Target, a histone H4 lysine-20 N-methyltransferase (possibly just one domain of it): KSGRRAARKPEPKKMENKASNNRKVTDYYPIRRSNRKTKSELKNEEHKFIDELIKTGVEEGMQGKGRGIFAIDGFRKGDFVVEYHGDLLELAEAKTREAQYAQDPDTGCYMYYFQYQSKTYCVDATRESSRLGRLINHSKNGNCHTRLHPIDGTPHLILVASRDIAAEEELLYDYGDRSKASVLAHPWLKH

Starting design, a 65-residue minibinder: MITDEEAELIKTPEGREKLQEENPLAHAIAKKLGSYSDEDFEKAAEKYKDSETLQMIFNALRGLR

The two are predicted to dock like this:
């Protein structure tokens, strides 16, 4: 227990060292690390590869005064464009987060409610991340629409091209799709 | 991610249209992997040789290359 060099505490601070190689000891046992990965580690690596593979079709850019996402090479009608990615929440936690976000007027609305298997869920994309779907802007005459896509029983929201999309065209969808779901999730706001 | 039946759809043009309607994500993955150079394709196939799902896609695409 003299592990006190761990002082509890790594010092407080700035921590670039936390991104540093904390796995020096594990480098001494290569057979186990190099020959066998857990099922969870294999699944995580596969997921990251797939995410990188499909995100190359869109890029962040500016349109007027706001951020947006744009097609790199274009899409044909029916193509997968991007996932609307965030934290998947059930209704009770989503309401709690909405109350927290409402206290900060600088927080935008990135919560997308939907129904899956007779339950209400929400994808909360409020926190910044490397995933670009949260930046898609609104148009009544958009070029994408949302689609619920379950993977292994877990619902995902994907955006699919509703018509052919040219390279460099901004990606847009009708926010009415999520407004309708939001009204269903907030019955006190039906009026 | 993809079923055996869906992976079979990759092999023909008509199947790829059906796959796009039924599983747009799997269709996008197959399209991107199909655009790889032979070198990049085989490197990815070897790197992910333990992924049953990805190997179904790689194997279907090999018949097109």
């Amino acid at each position: 227990k003299s592990g006190r060099r761990a002082a509890r505490k790594p010092e407080p601070k700035k921590m670039e060292n936390k991104a540093s190689n904390n796995r020096k000891v594990t480098d001494y046992y290569p057979i186990r690390r190099s020959n066998r990965k857990t099922k969870s580690e294999l699944k995580n690596e596969e997921h990251k590869f797939i995410d990188e593979l499909i995100k190359t079709g869109v890029e962040e850019g500016m349109q007027g005064k706001g951020r947006g996402i744009f097609a790199i090479d274009g899409f044909r009608k029916g193509d997968f464009v991007v996932e609307y990615h965030g934290d998947l929440l059930e209704l009770a936690e989503a309401k709690t987060r909405e109350a927290q976000y409402a206290q900060d007027p600088d927080t935008g609305c990135y919560m997308y409610y939907f129904q899956y298997q007779s339950k209400t869920y929400c994808v909360d994309a409020t926190r910044e991340s490397s995933r670009l779907g949260r930046l898609i802007n609104h148009s009544k005459n958009g070029n994408c629409h949302t689609r619920l896509h379950p993977i292994d029983g877990t619902p995902h929201l994907i955006l699919v091209a509703s018509r052919d999309i040219a390279a460099e065209e901004e990606l847009l969808y009708d926010y009415g799709d999520r407004s309708k779901a939001s009204v269903l999730a907030h019955p006190w706001l039906k009026h | 991610m993809i079923t055996d039946e869906e992976a079979e759809l990759i092999k023909t043009p008509e199947g790829r249209e059906k796959l796009q309607e039924e599983n747009p994500l799997a269709h996008a993955i197959a399209k991107k992997l199909g655009s790889y150079s032979d070198e990049d394709f085989e490197k990815a196939a070897e790197k992910y040789k333990d992924s049953e799902t990805l190997q179904m896609i790689f194997n279907a695409l090999r018949g097109l290359r």

The site on the target has a helical stretch running from Leu42 to Gly57, with acidic Glu45 and Glu46 followed by nonpolar Phe49, Ile50, Leu53 and Ile54. A loop supplies Arg76 through Phe80, and strands add Arg147, His149, Ile151, Ile158 and Val160.

All structures and outcomes here are computed, and none is measured in an assay. Each step makes one or more swaps in the baseline, the best binder so far, and is compared with it.

## Step 1: L25Y

The binder's Leu25, in helix 3, rests against the target's Ile54, Phe80 and His149. What does L25Y do to predicted affinity?

Result: It raises it, and L25Y enters the baseline. Tyr25 keeps those partners and also reaches the target's Ile50 and Ile151, although the binder's Pro24 loses touch with target Ile158. The larger ring probably fills this mostly nonpolar patch more completely.

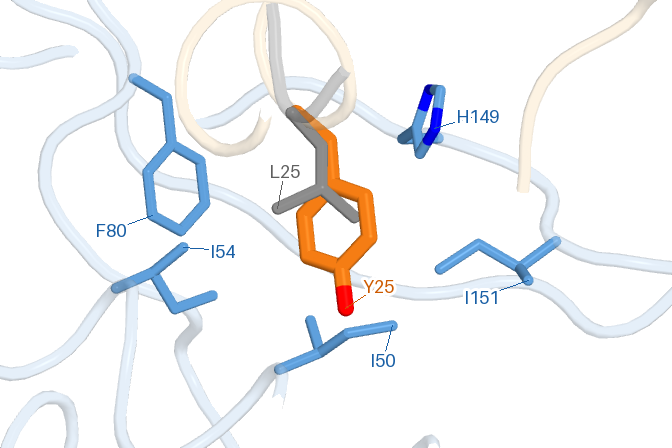
L25Y near the target's Ile50, Ile54, Phe80, His149 and Ile151, with the old side chain gray, the new one orange and target residues blue. Only one of the repeated predictions is pictured each time, with dashes for its possible hydrogen bonds; some don't hold up in repeat predictions, and the text doesn't count them.

## Step 2: E21D and N23G

The binder's Glu21, in helix 2, makes a backbone hydrogen bond with the target's Arg147. Its loop residue Asn23 only grazes target Arg147 and His149. Could E21D with N23G cost the binder some grip?

Result: Yes, the predicted grip loosens, and both swaps are dropped. Asp21 keeps the backbone bond, while Gly23 has no lasting contact. Glycine may make the turn too flexible, but the pair does not reveal which swap is responsible.

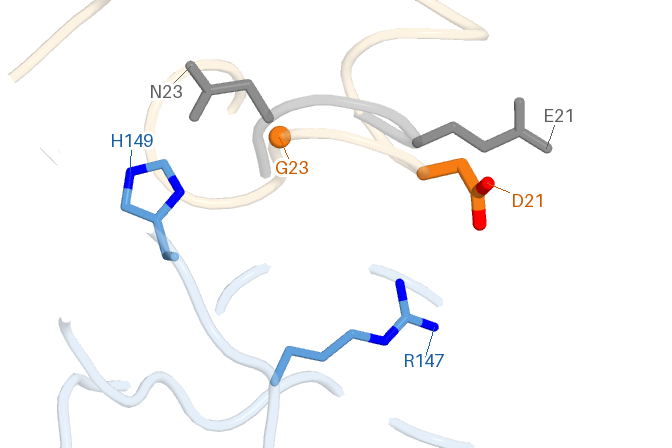
E21D and N23G beside the target's Arg147 and His149.

## Step 3: Q20H and Y36F

The binder's Gln20, in helix 2, touches the target's Gly78 and hydrogen-bonds to Asp79. Its loop residue Tyr36 leans on target Leu53. Consider Q20H with Y36F. Do they raise, lower or preserve binding?

Result: They raise predicted binding, and both join the baseline. His20 lies along the target loop, hydrogen-bonding to Arg76 and to Asp79, including its backbone. The binder's Glu17 gains a salt bridge with Arg76, and Phe36 meets target Phe49 as well as Leu53. Histidine can both donate and accept hydrogen bonds, while phenylalanine suits an oily surface, so either swap could be helping.

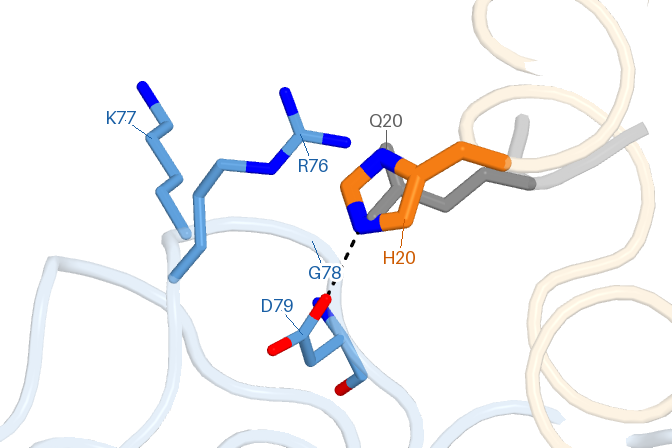
Q20H beside the target's Arg76, Lys77, Gly78 and Asp79.

## Step 4: S51V

The binder's Ser51 sits in a loop and hydrogen-bonds to the target's Glu46. What would you expect S51V to do to binding strength, if anything?

Result: Probably nothing, as the prediction is about level, so the baseline stands. Val51 rests against Glu46 without a hydrogen bond. The bond may be worth little, or the new nonpolar contact may make up for it.

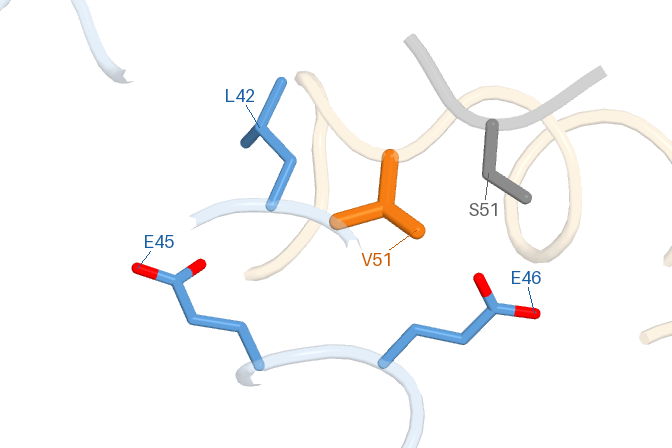
S51V near the target's Leu42, Glu45 and Glu46.

## Step 5: E17Q and L33M

The binder's Glu17, in helix 2, forms a salt bridge with the target's Arg76. Its Leu33, in helix 3, touches target Phe49 and Leu53. Can E17Q and L33M be made without losing binding?

Result: Yes, binding is predicted to hold steady, though neither swap is kept. Met33 covers the same partners as leucine. Gln17 loses the salt bridge, and the binder's His20 also lets go of Arg76. These links appear dispensable, unless methionine offsets their loss.

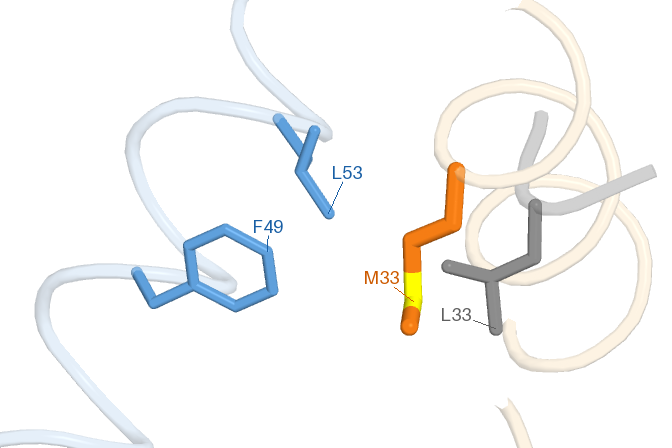
L33M against the target's Phe49 and Leu53.

## Step 6: K32R and T53S

The binder's Lys32, in helix 3, lies against the target's Leu53 and hydrogen-bonds to Thr56. Its Thr53, in helix 5, just brushes target Glu46. After K32R and T53S, does binding go down?

Result: No, predicted binding stays level, and the baseline is unchanged. Arg32 keeps lysine's contacts and adds a hydrogen bond to the backbone of target Leu53, while Ser53 has no stable partner. Both basic residues offer a long stem and a polar tip, which may make them interchangeable here.

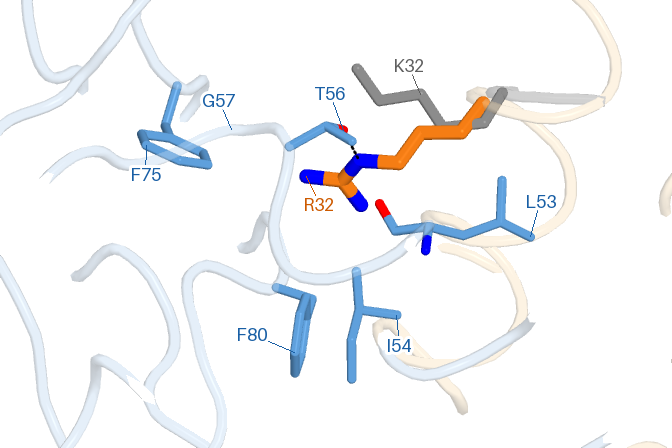
K32R near the target's Leu53, Ile54, Thr56, Gly57, Phe75 and Phe80.

## Step 7: H20K and S51D

The binder's His20 hydrogen-bonds to the target's Arg76 and Asp79, and its Ser51 to target Glu46. What do H20K and S51D do to affinity?

Result: They lower predicted affinity sharply and are discarded. The binder shifts on the target. Lys20 forms a salt bridge with Asp79 and bonds to the backbone of target Lys77, but the links to Arg76 disappear. Asp51 puts a negative charge beside Glu46. That repulsion is a plausible cause, as is the loss of histidine's fit, and the two cannot be separated here.

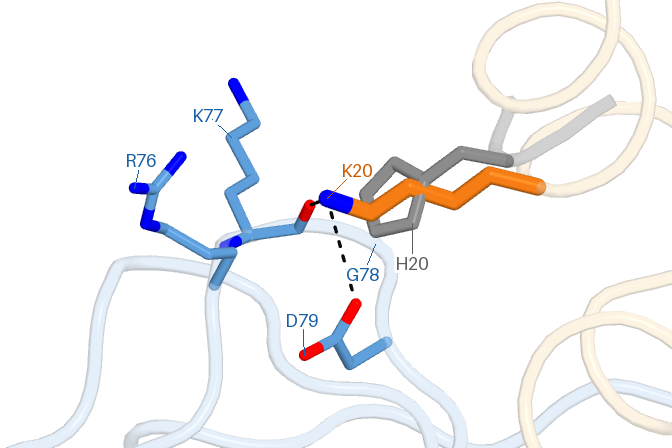
H20K beside the target's Arg76, Lys77, Gly78 and Asp79.

## Step 8: E22P and L54I

The binder's Glu22, in helix 2, makes only faint contact with the target's Arg147. Its Leu54, in helix 5, nestles against target Glu46, Phe49 and Ile50. Could E22P with L54I loosen the grip?

Result: Yes, the predicted grip is far weaker, and the baseline stands. The variant cannot be placed reliably, so its contacts offer no explanation. Proline may distort helix 2, and isoleucine, which branches close to the backbone, may fit less well than leucine.

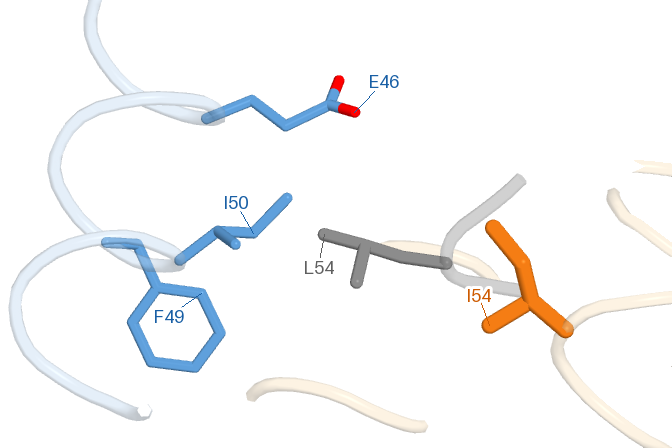
L54I near the target's Glu46, Phe49 and Ile50, with the variant laid onto the earlier design's pose.

## Step 9: Y25E

The binder's Tyr25 lies among the target's Ile50, Ile54, Phe80, His149, Ile151 and Ile158. Consider Y25E. Does it raise, lower or preserve binding?

Result: It lowers predicted binding greatly, so tyrosine stays. Glu25 retains only Ile54 and Phe80, and it comes near the like charge of target Glu83. Leucine, tyrosine and glutamate together suggest that this patch rewards a large uncharged side chain and penalizes an acid.

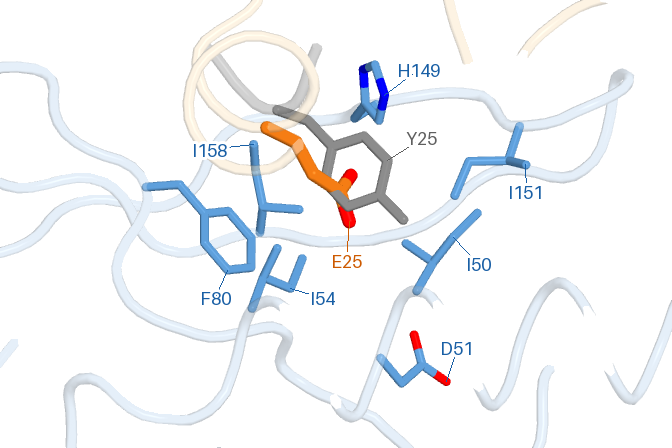
Y25E among the target's Ile50, Asp51, Ile54, Phe80, His149, Ile151 and Ile158.

## Step 10: Y48F

The binder's Tyr48, in helix 4, touches the target's Glu46 and Phe49. What would you expect from Y48F?

Result: Predicted strength is about the same, and the swap is not kept. Phe48 retains both partners and also meets target Glu45. The ring seems to do the work, with little help from the hydroxyl.

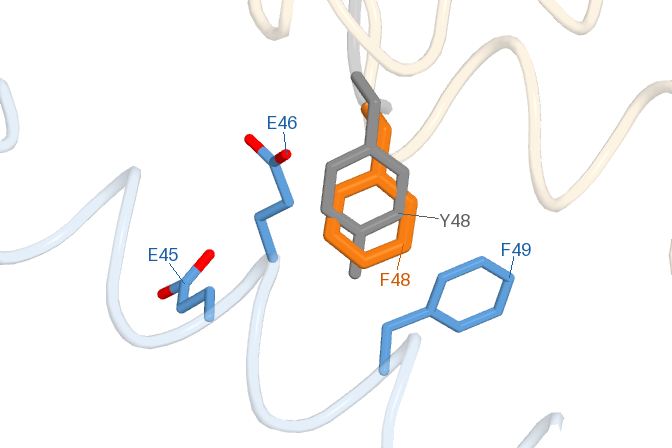
Y48F beside the target's Glu45, Glu46 and Phe49.

## Step 11: A44M

The binder's Ala44, in helix 4, scarcely reaches the target's Phe49. Can A44M be made without losing binding?

Result: Yes, binding is expected to hold steady, and the baseline keeps alanine. Met44 makes fuller contact with Phe49. Other binder residues already surround that ring, so there may be little left to gain.

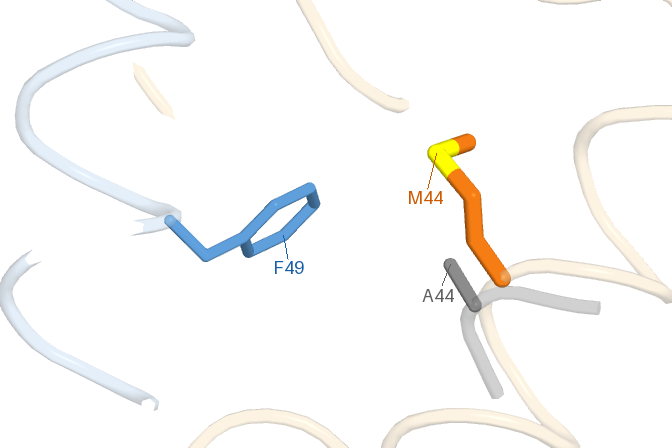
A44M next to the target's Phe49.

## Step 12: A28M and S51V

The binder's Ala28, in helix 3, touches the target's Phe80, and its Ser51 hydrogen-bonds to target Glu46. After A28M and S51V, does binding go down?

Result: No, predicted binding goes up, and both swaps enter the baseline. Met28 spans target Ile54 and Phe80, while the binder's Tyr25 gives up Ile54. Val51 rests on Glu46, and the binder's Asp50 now meets target Leu42. Because S51V alone was neutral on the same baseline, methionine is the likelier source of the gain, perhaps by filling space that alanine leaves empty.

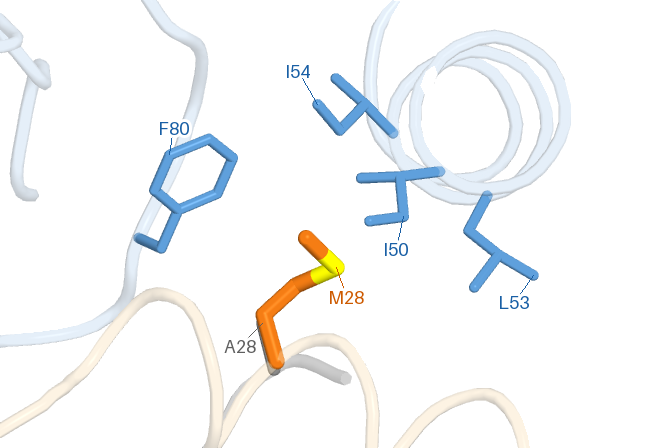
A28M near the target's Ile50, Leu53, Ile54 and Phe80.

## Step 13: L33Y

The binder's Leu33 sits against the target's Phe49 and Leu53. What does L33Y do to affinity?

Result: It lowers predicted affinity, so leucine stays. Tyr33 touches Phe49 but not Leu53, and the binder's Phe36 loses its own contact with Phe49. Flexible methionine was tolerated here, which suggests that a broad, rigid ring crowds its neighbors.

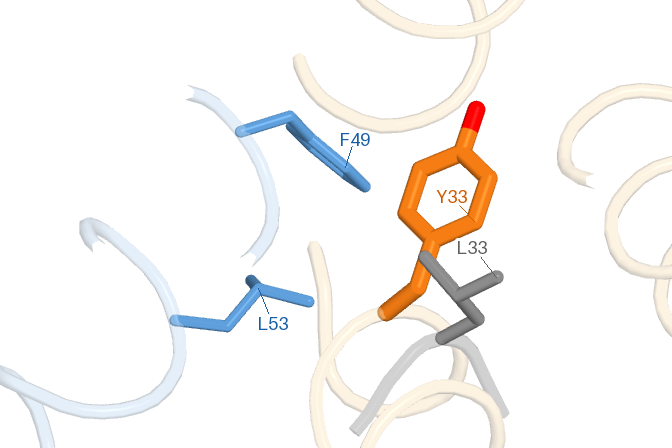
L33Y beside the target's Phe49 and Leu53.

## Step 14: E17K and L54V

The binder's Glu17 pairs with the target's Arg76, and its Leu54 touches target Phe49. Could E17K with L54V cost some grip?

Result: Yes, the predicted grip loosens, and both are dropped. The pose moves. Val54 touches target Glu46 and Phe49, Lys17 has no lasting partner, and the binder's His20 loses Arg76. Losing the salt bridge was tolerated in step 5, so likelier causes are a positive charge near Arg76 or valine's shorter, branched shape. Neither is tested alone.

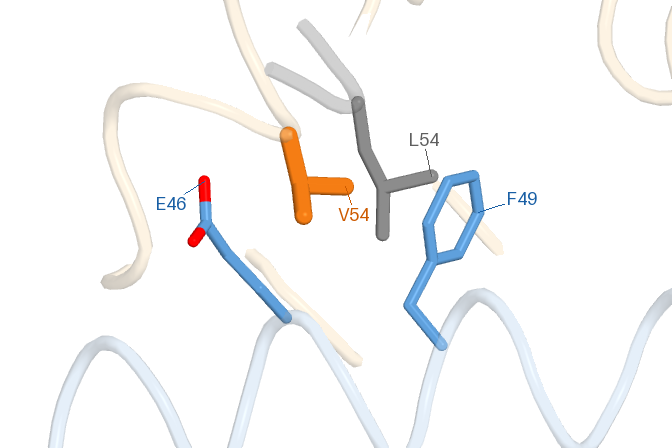
L54V near the target's Glu46 and Phe49, with the old binder laid onto the new pose.

## Step 15: I29V and D50F

The binder's Ile29, in helix 3, contacts the target's Ile50. Its loop residue Asp50 touches target Leu42. Consider I29V with D50F. Do they raise, lower or preserve binding?

Result: They lower predicted binding, and the baseline stands. Val29 only skims the target's Ile50, Leu53 and Ile54, while Phe50 trades Leu42 for target Phe49. Valine may leave a gap in the nonpolar core of the interface, though phenylalanine could also unsettle its loop.

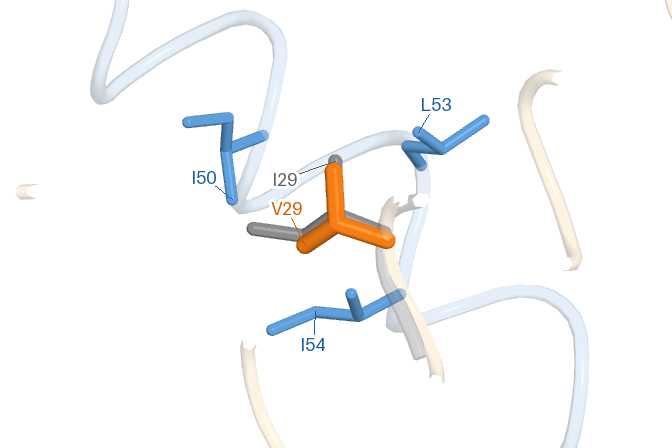
I29V near the target's Ile50, Leu53 and Ile54, with the old binder laid onto the new pose.

## Step 16: E22K and K32F

The binder's Glu22 makes a backbone hydrogen bond with the target's Arg147. Its Lys32 touches target Leu53 and bonds to Thr56. What would you expect E22K and K32F to do?

Result: They probably weaken binding, according to the prediction, and are not kept. Lys22 preserves the backbone bond. Phe32 still meets Leu53 but cannot bond to Thr56, and the binder's Leu33 and Phe36 lose Leu53 and Phe49 respectively. The missing polar tip may matter, as may a new positive charge near Arg147.

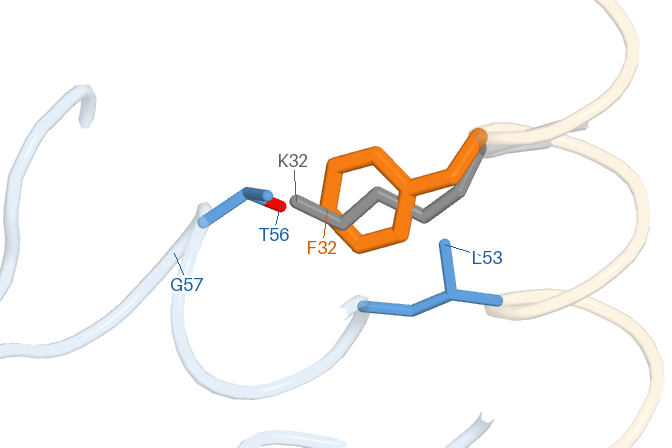
K32F near the target's Leu53, Thr56 and Gly57.

## Step 17: Y48P

The binder's Tyr48, in helix 4, lies against the target's Phe49. Can Y48P be made without losing binding?

Result: No, predicted binding drops steeply, so tyrosine stays. Pro48 has no steady partner and the binder shifts, with its Tyr25, Met28 and Phe36 losing target Ile50, Ile54 and Phe49 respectively. Phenylalanine was tolerated here, whereas proline removes the ring and probably disrupts the helix too.

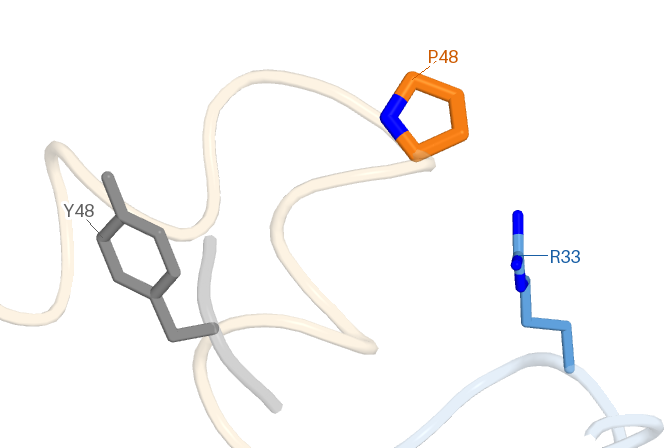
Y48P with the target's Arg33, with the old binder laid onto the new pose.

## The best design

The best design comes from step 12 and carries Q20H, L25Y, A28M, Y36F and S51V. It is predicted to bind far better than the start, and its interface is modelled with confidence.

Final sequence: MITDEEAELIKTPEGREKLHEENPYAHMIAKKLGSFSDEDFEKAAEKYKDVETLQMIFNALRGLR

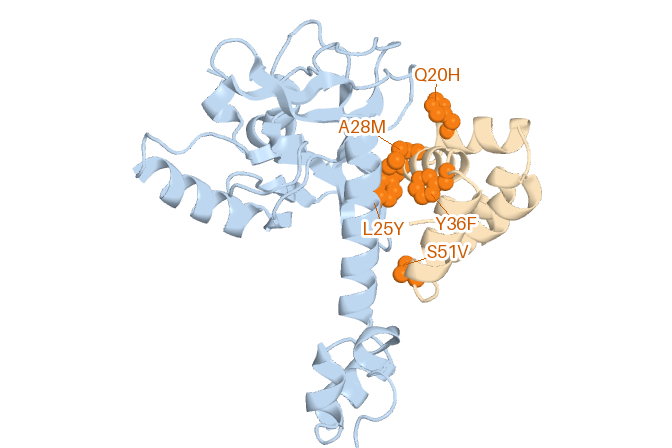
The final complex, with the target pale blue, the binder pale orange and the side chains that differ from the start as orange spheres.

## What this target wants

The predictions favor thorough nonpolar coverage of the target's Ile50, Ile54 and Phe80. Binder position 25 does best with tyrosine among the residues tried, supported by methionine at 28 and probably isoleucine at 29. Around the target's Phe49 and Leu53, they favor leucine or methionine at binder position 33, an aromatic ring at 48, and probably phenylalanine at 36 and leucine at 54.

At the polar edges, the favored designs have histidine at binder position 20, facing the target's Arg76 and Asp79, and lysine or arginine at 32, reaching target Thr56. The binder's backbone at 21 and 22 holds target Arg147. Serine and valine both serve at binder position 51, and extra bulk at 44 brings no predicted gain.

The clearest things to avoid in the binder are an acid at 25, tyrosine at 33 and proline at 48. Paired swaps also argue, less certainly, against proline at 22, glycine at 23, valine or isoleucine at 54, and like charges beside the target's Glu46, Arg76 or Arg147.